Mutating a nanobody against a Fido domain protein

The target was a Fido domain-containing protein from Thermoplasmata, or possibly one domain of it: MDEIIYPTIEEIEYYNTIAIELFRKSKHDQAKTIEQSYISQALKKMQQHSGDIYDKAAVLLNELTYIHAFESGNKRTAFLSTKQFILKNEGKFNIYDTTDNARVMIGIREKYYAQEELREWIEHGTIRTFQR

The starting binder was this nanobody: QVQLVESGGGSVQAGGSLRLSCAASGYTEDIFLMAWFRQAPGKGDERVAVIDRDSTMINYADSVKGRFTISQDNAKNTVYLQMNSLKPEDTALYYCASAYPRPSPKTPLNWGQGTQVTVSS

Predicted starting complex, target first:
Amino acid sequence: MDEIIYPTIEEIEYYNTIAIELFRKSKHDQAKTIEQSYISQALKKMQQHSGDIYDKAAVLLNELTYIHAFESGNKRTAFLSTKQFILKNEGKFNIYDTTDNARVMIGIREKYYAQEELREWIEHGTIRTFQR
Amino acid sequence: QVQLVESGGGSVQAGGSLRLSCAASGYTEDIFLMAWFRQAPGKGDERVAVIDRDSTMINYADSVKGRFTISQDNAKNTVYLQMNSLKPEDTALYYCASAYPRPSPKTPLNWGQGTQVTVSS
């Protein structure tokens, strides 16, 4: 049984730097960790969650999107971190960066989706549209 | 250890089109994101477009959305920027950047040298 390769705090902070450098909407956005303990809590919850890499990826995506560990770029950091986790563990990441999927990220922040819906989205690319 | 070389710049009249290329060589297999930036005279850098390795993450600056298209040919390790309906405001040095998945806090991006685009009215 191959062990799951989890992200480190340093890697998630690095993905925030990349998110700001490549996806920033304002030149005033900065890559800055507000609370590193929130990152460690998200990782702990992900590791303790039972299930496969897609179940664990859904936890990571949800936690990083919601907990505001960074001054800016939290959604993009969550997306990049989750994608890299799946790829490092030889999974298939089927979420495309589309207008509909950008609305899904808003829904995650609003706690619109169940955990099982997020795992299906990551593995298969399908999810119900975020309706207010 | 990654070299990025841009090409395809030049002078065109407003309303015209150009296609830029950015060819990557060296240790290219670890690259996970490629982007186009531009620097207009007297202005700071602007992110124009970004694409990831499998084309699932694509994003554009609002100023170019609908007119510019980023694409890639992974077999050639090349990223393209198709620029349509060009305006004088698009005049700039265009350059590409690449990102690795491993952290380097001091130098997160690798940069190309750039190719000049000049749009006359």

The site was mostly helical. Target residues I18, L22, F23, F79 and L80 formed a hydrophobic patch, with Y14, Y15, K83, Q84 and the loop residues Y96 and D97 around it. The nanobody met this surface with all three binding loops (CDRs) and part of its framework. Numbering is sequential along each chain and follows no antibody scheme.

Every structure and binding outcome here came from computation, not experiment. Each step mutated the template, meaning the best binder so far, and was compared with it.

The first step changed CDR3: Y to F at position 100, P to T at 103 and L to V at 109. In the predictions, this appeared to compromise binding. F100 kept the backbone hydrogen bond to target Y14, but T103 only grazed Y14, where proline had rested against both it and E10. The shorter V109 met target E21 instead of L22. New contacts from binder A99 and P108 apparently did not offset these losses.

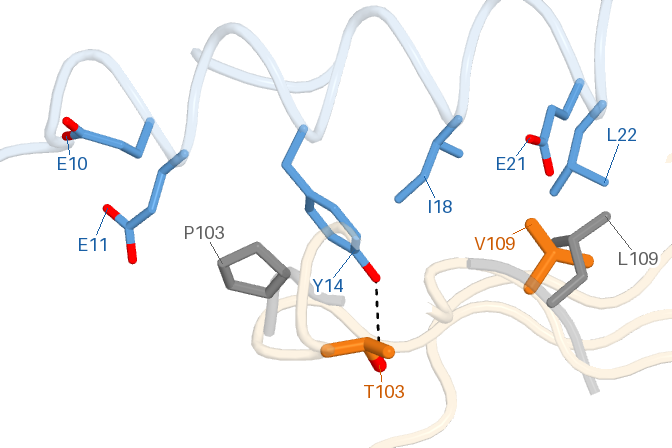
P to T at 103 and L to V at 109, with old side chains gray, new ones orange, and target residues including Y14, E21 and L22 blue. These views use one predicted model apiece and draw its polar contacts as dashes; the text counts only contacts that most of the models share.

Step two made L to Q at position 33 and A to L at 35 in CDR1, with P to Y at 108 in CDR3. In silico, affinity declined sharply relative to the template. L33 had lain against target L22 and F23, A35 near L22, and P108 against T17. The variant could not be placed reliably, so lost hydrophobic contact and crowding were only possible explanations.

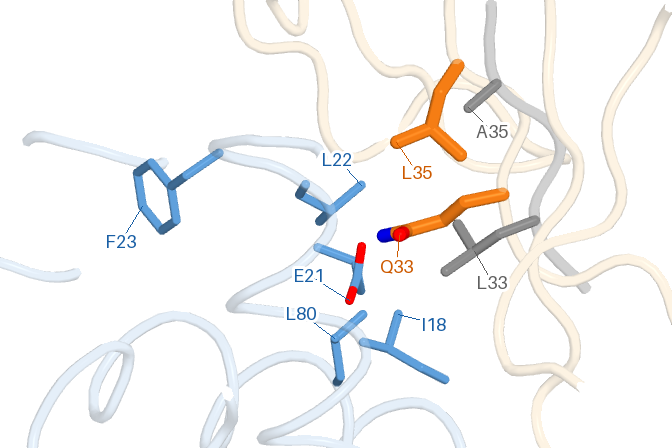
L to Q at 33 and A to L at 35, with target I18, L22 and F23.

For the binder carrying T to A at position 56 in CDR2, predicted association was disfavored relative to the template. Alanine kept the backbone hydrogen bond with target D97 and touched F93, but gave up threonine's hydrogen bond to K83 and its contact with Y96. Those side-chain interactions probably mattered.

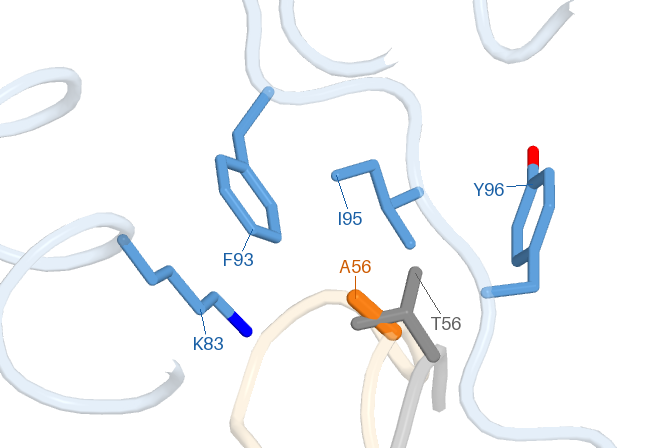
T to A at 56, with target K83, F93 and Y96.

With D to L at position 52 in CDR2 and P to L at 103, the computed interface was likely worse than the template's. No dependable bound structure emerged. Leucine could not replace the salt bridge from D52 to target K83, though losing the proline beside target E10 and Y14 may also have contributed.

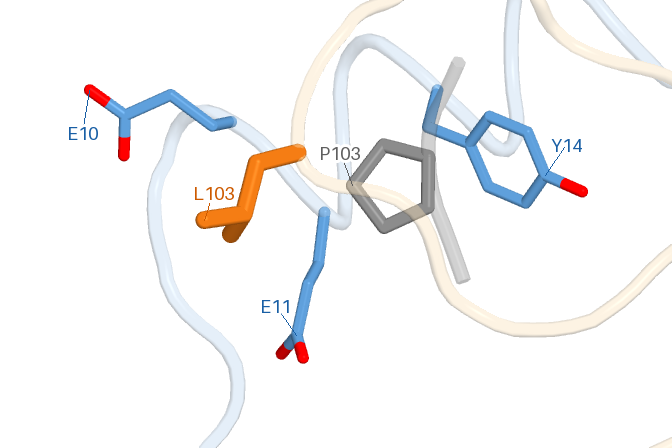
P to L at 103, with target E10, E11 and Y14.

L to D at position 33 with S to G at 104 in CDR3 was predicted to reduce affinity greatly. The binding geometry was uncertain. Serine had only brushed target Y14, so the likelier cause was a charge placed against target L22 and F23, where it would shed water without gaining a partner.

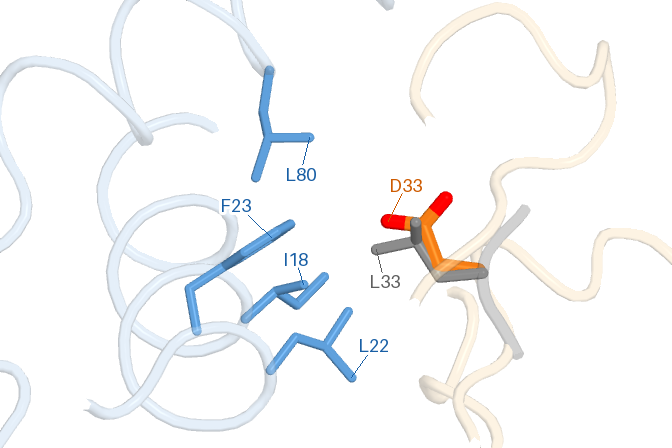
L to D at 33, with target I18, L22, F23 and L80.

Step six combined D to N at position 52, T to K at 56 and P to V at 101 in CDR3. As modelled, these appeared to compromise binding severely, and gave no trustworthy complex. D52 and T56 had both engaged target K83, while P101 had little contact. Removing a negative charge and adding a positive one plausibly made CDR2 a poor neighbor for that lysine.

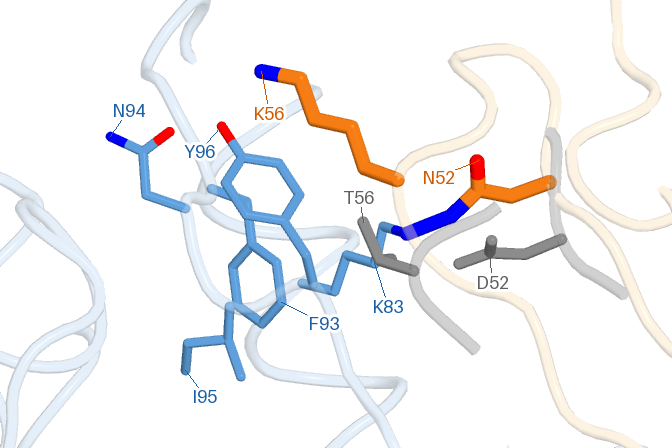
T to K at 56 and D to N at 52, with target K83 and Y96.

Step seven made L to F at position 33 and M to I at 57 in CDR2. Computed affinity improved over the template, which until then had been the starting nanobody. The larger F33 ring kept target L22 and F23 and also reached I18 and L80, seemingly filling the hydrophobic patch better. I57 held methionine's contacts with target F23, F79 and D97 but let go of L80. Both mutations were carried forward.

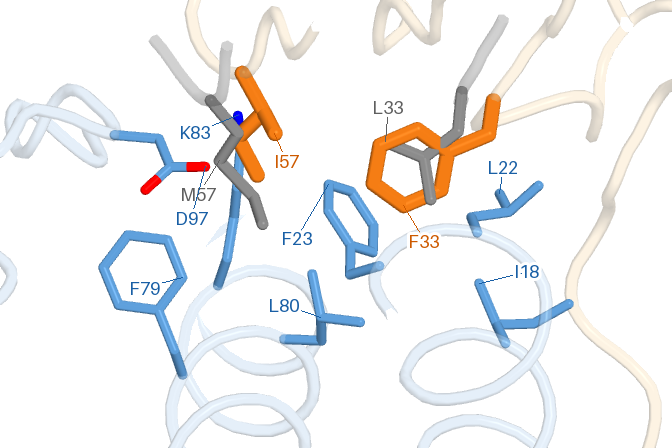
M to I at 57 and L to F at 33, with target I18, L22, F23, F79 and L80.

For the binder carrying P to Y at position 103, S to Y at 104 and L to Q at 109, modelled association was less favorable than the template's. Y103 made little contact, like the proline in this template, and Y104 settled against target Y14. The polar Q109 lost leucine's hold on target L22, which may have outweighed that gain.

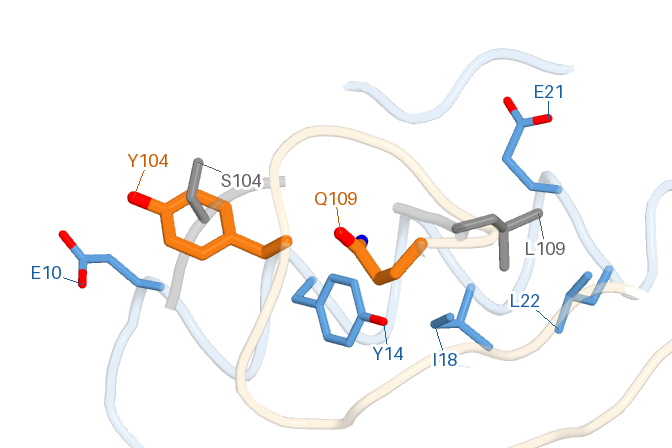
L to Q at 109 and S to Y at 104, with target Y14, E21 and L22.

With Y to N at position 100, the computed interface was likely about equal to the template's. The hydrogen bond to target Y14 persisted. It came from the binder's backbone, which probably explained why such a different side chain was tolerated. The template kept Y100.

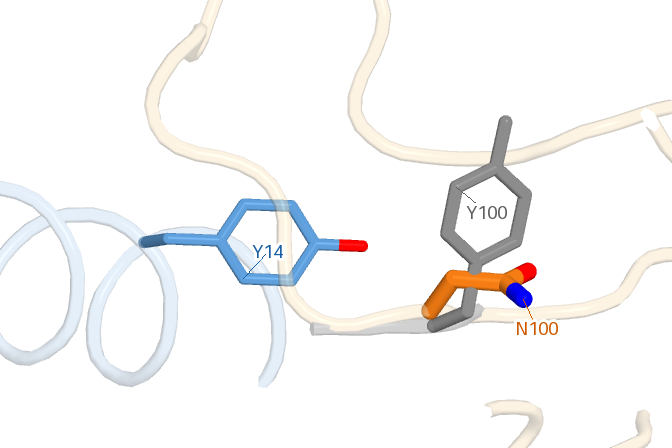
Y to N at 100, with target Y14.

Together, F to M at position 33, D to N at 54 in CDR2 and L to F at 109 were predicted to reduce affinity. M33 no longer reached target I18 or L80, and N54 offered target K83 a neutral hydrogen bond in place of a salt bridge. F109 spread from target L22 onto I18 and E21, apparently without making up the difference.

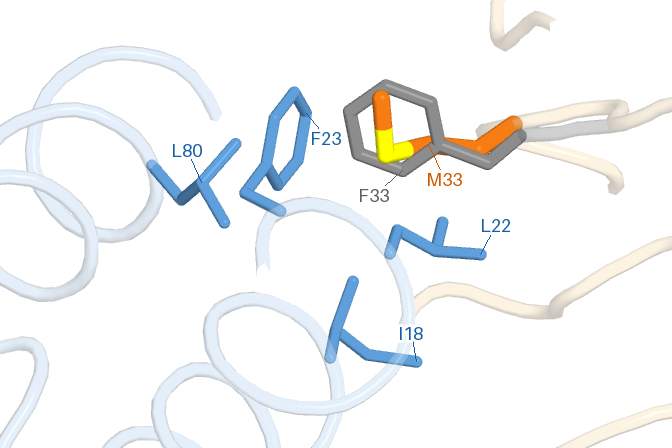
F to M at 33, with target I18, L22, F23 and L80.

Step eleven paired I to M at position 57 with P to L at 105 in CDR3, which appeared to weaken predicted binding. Both residues at 57 touched target F23, F79 and D97, and neither residue at 105 had a lasting contact. The contacts did not explain the decline.

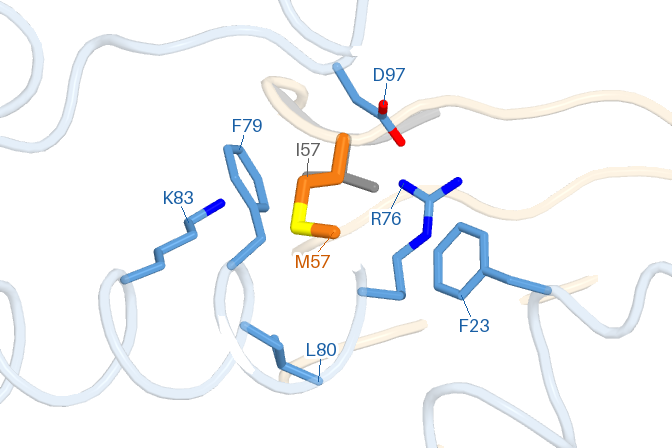
I to M at 57, with target F23, F79 and D97.

Step twelve made F to W at position 32 in CDR1, T to D at 56 and P to N at 101. In silico, affinity rose above the template's. W32 kept target Y14, Y15 and Q84, added I18 and L80, and hydrogen bonded to Q84, as suited a larger ring system bearing an NH group. D56 turned the hydrogen bond with target K83 into a salt bridge, while N101 stayed at the fringe. Binder P103 and L109 also picked up target E10 and E21, respectively. All three mutations entered the template.

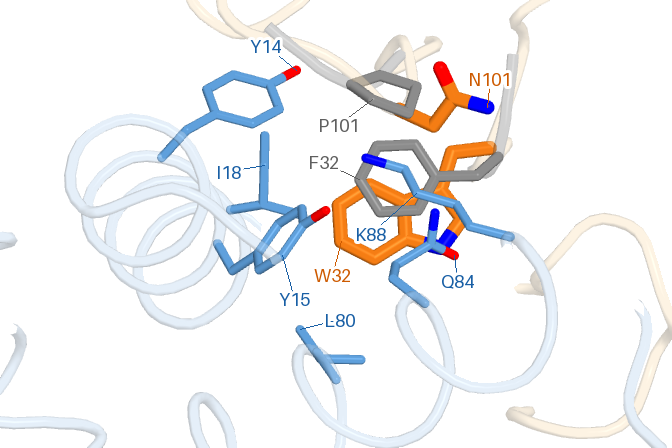
F to W at 32 and P to N at 101, with target Y15, I18, L80 and Q84.

For the binder carrying D to T at position 56, predicted association was favored over the template, and this reversion was kept. The salt bridge to target K83 became a hydrogen bond again, with the Y96 and D97 contacts unchanged. Since binder D52 and D54 already paired with that lysine, a third carboxylate may have cost more in repulsion and lost hydration than it returned. The previous gain therefore seemed to belong to W32, N101 or both.

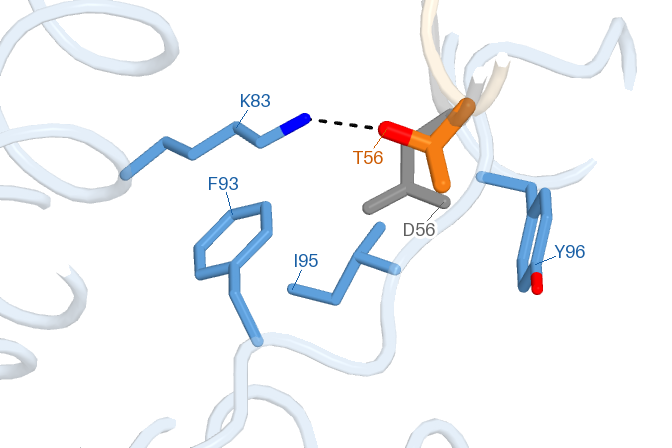
D to T at 56, with target K83 and Y96.

With N to Q at position 59 in CDR2, the modelled interface was likely on par with the template's. Both amides leaned on target F23, so the extra length found no new partner. N59 stayed.

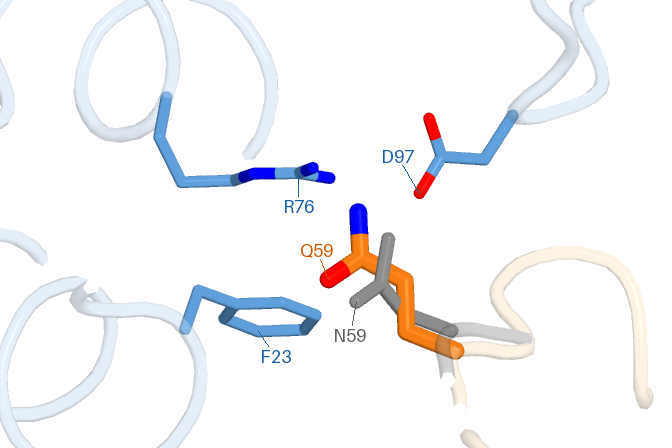
N to Q at 59, with target F23, R76 and D97.

The combination of F to L at position 33, D to Q at 52 and T to F at 56 was predicted to lower affinity steeply. No reliable placement was found, but the mutations removed the ring spanning the hydrophobic patch and two of the three side chains bonded to target K83. Any of these losses could have contributed.

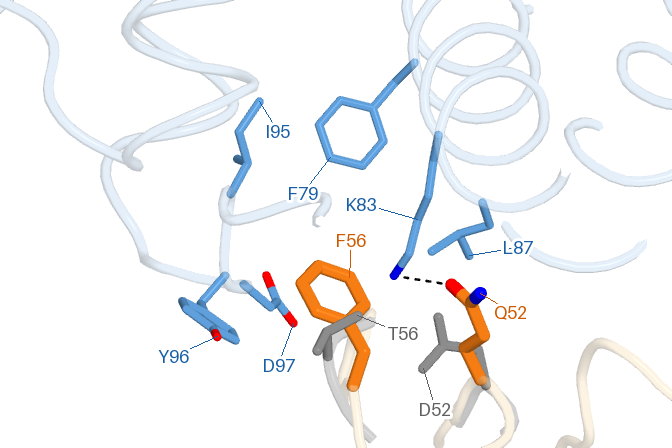
T to F at 56 and D to Q at 52, with target F79, K83 and Y96.

In the predictions, I to Y at position 57 appeared to compromise binding badly. Yet tyrosine kept target F23, F79 and D97, added L80 and hydrogen bonded to R76. Elsewhere, binder W32 lost its hydrogen bond to target Q84, suggesting that the bulky ring had shifted the overall fit despite its richer local contacts.

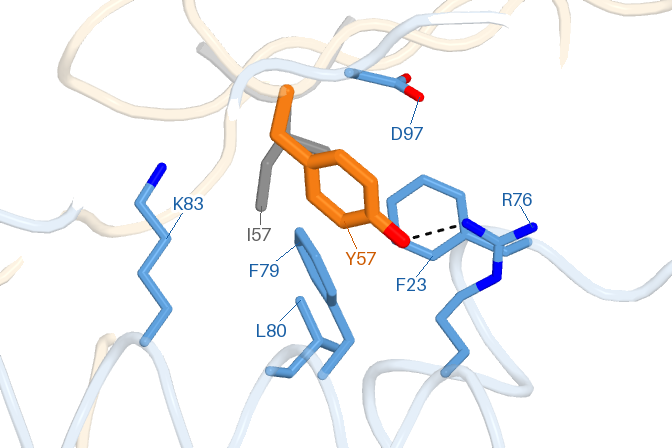
I to Y at 57, with target F23, R76, F79 and L80.

Step seventeen made W to I at position 32 and F to V at 33. Computed affinity fell far below the template's. I32 retained only target Q84, without the hydrogen bond, and V33 only L22. Both were still hydrophobic, but seemingly too small to reach target I18 and L80.

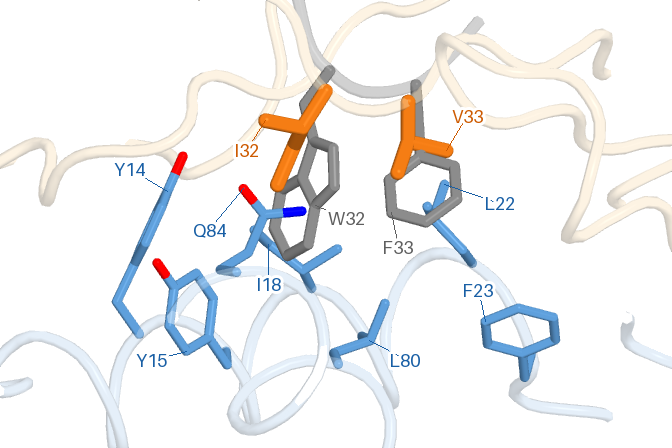
W to I at 32 and F to V at 33, with target I18, L22, L80 and Q84.

The best design was the template from step thirteen, predicted to bind far better than the start and with a confidently modelled interface. It carried F to W at position 32, L to F at 33, M to I at 57 and P to N at 101: QVQLVESGGGSVQAGGSLRLSCAASGYTEDIWFMAWFRQAPGKGDERVAVIDRDSTIINYADSVKGRFTISQDNAKNTVYLQMNSLKPEDTALYYCASAYNRPSPKTPLNWGQGTQVTVSS

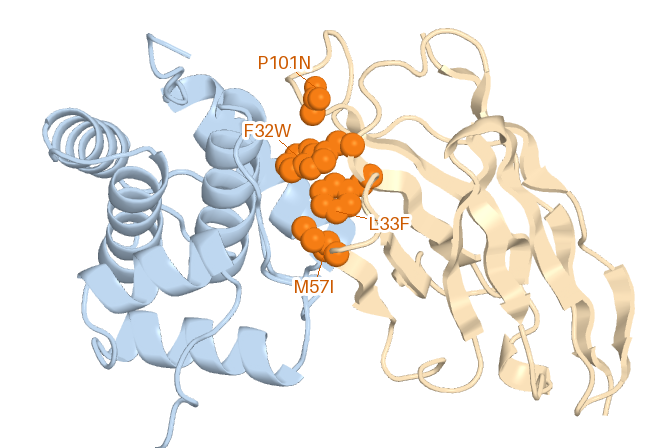
The final complex, with the target pale blue, the binder pale orange and the side chains that differ from the start as orange spheres.

The predictions favored large aromatic side chains at binder positions 32 and 33: tryptophan to cover target Y15, I18 and L80 and hydrogen bond to Q84, and phenylalanine to span I18, L22, F23 and L80. Around target K83, they favored aspartates at binder positions 52 and 54, although these were never changed alone, and a neutral threonine at 56. The best design also had a compact isoleucine at 57 against target F23 and F79, and a leucine at 109 that joined framework residues F37 and R47 on target L22. Binder positions 59 and 100 tolerated the single mutations tried, and the contribution of N101 remained unresolved.

The predictions argued against tyrosine at 57 and alanine or aspartate at 56. Less directly, through combined mutations, they also argued against small or polar residues at 33, a smaller side chain at 32, and giving up the salt bridges to target K83 or the contact between binder position 109 and target L22.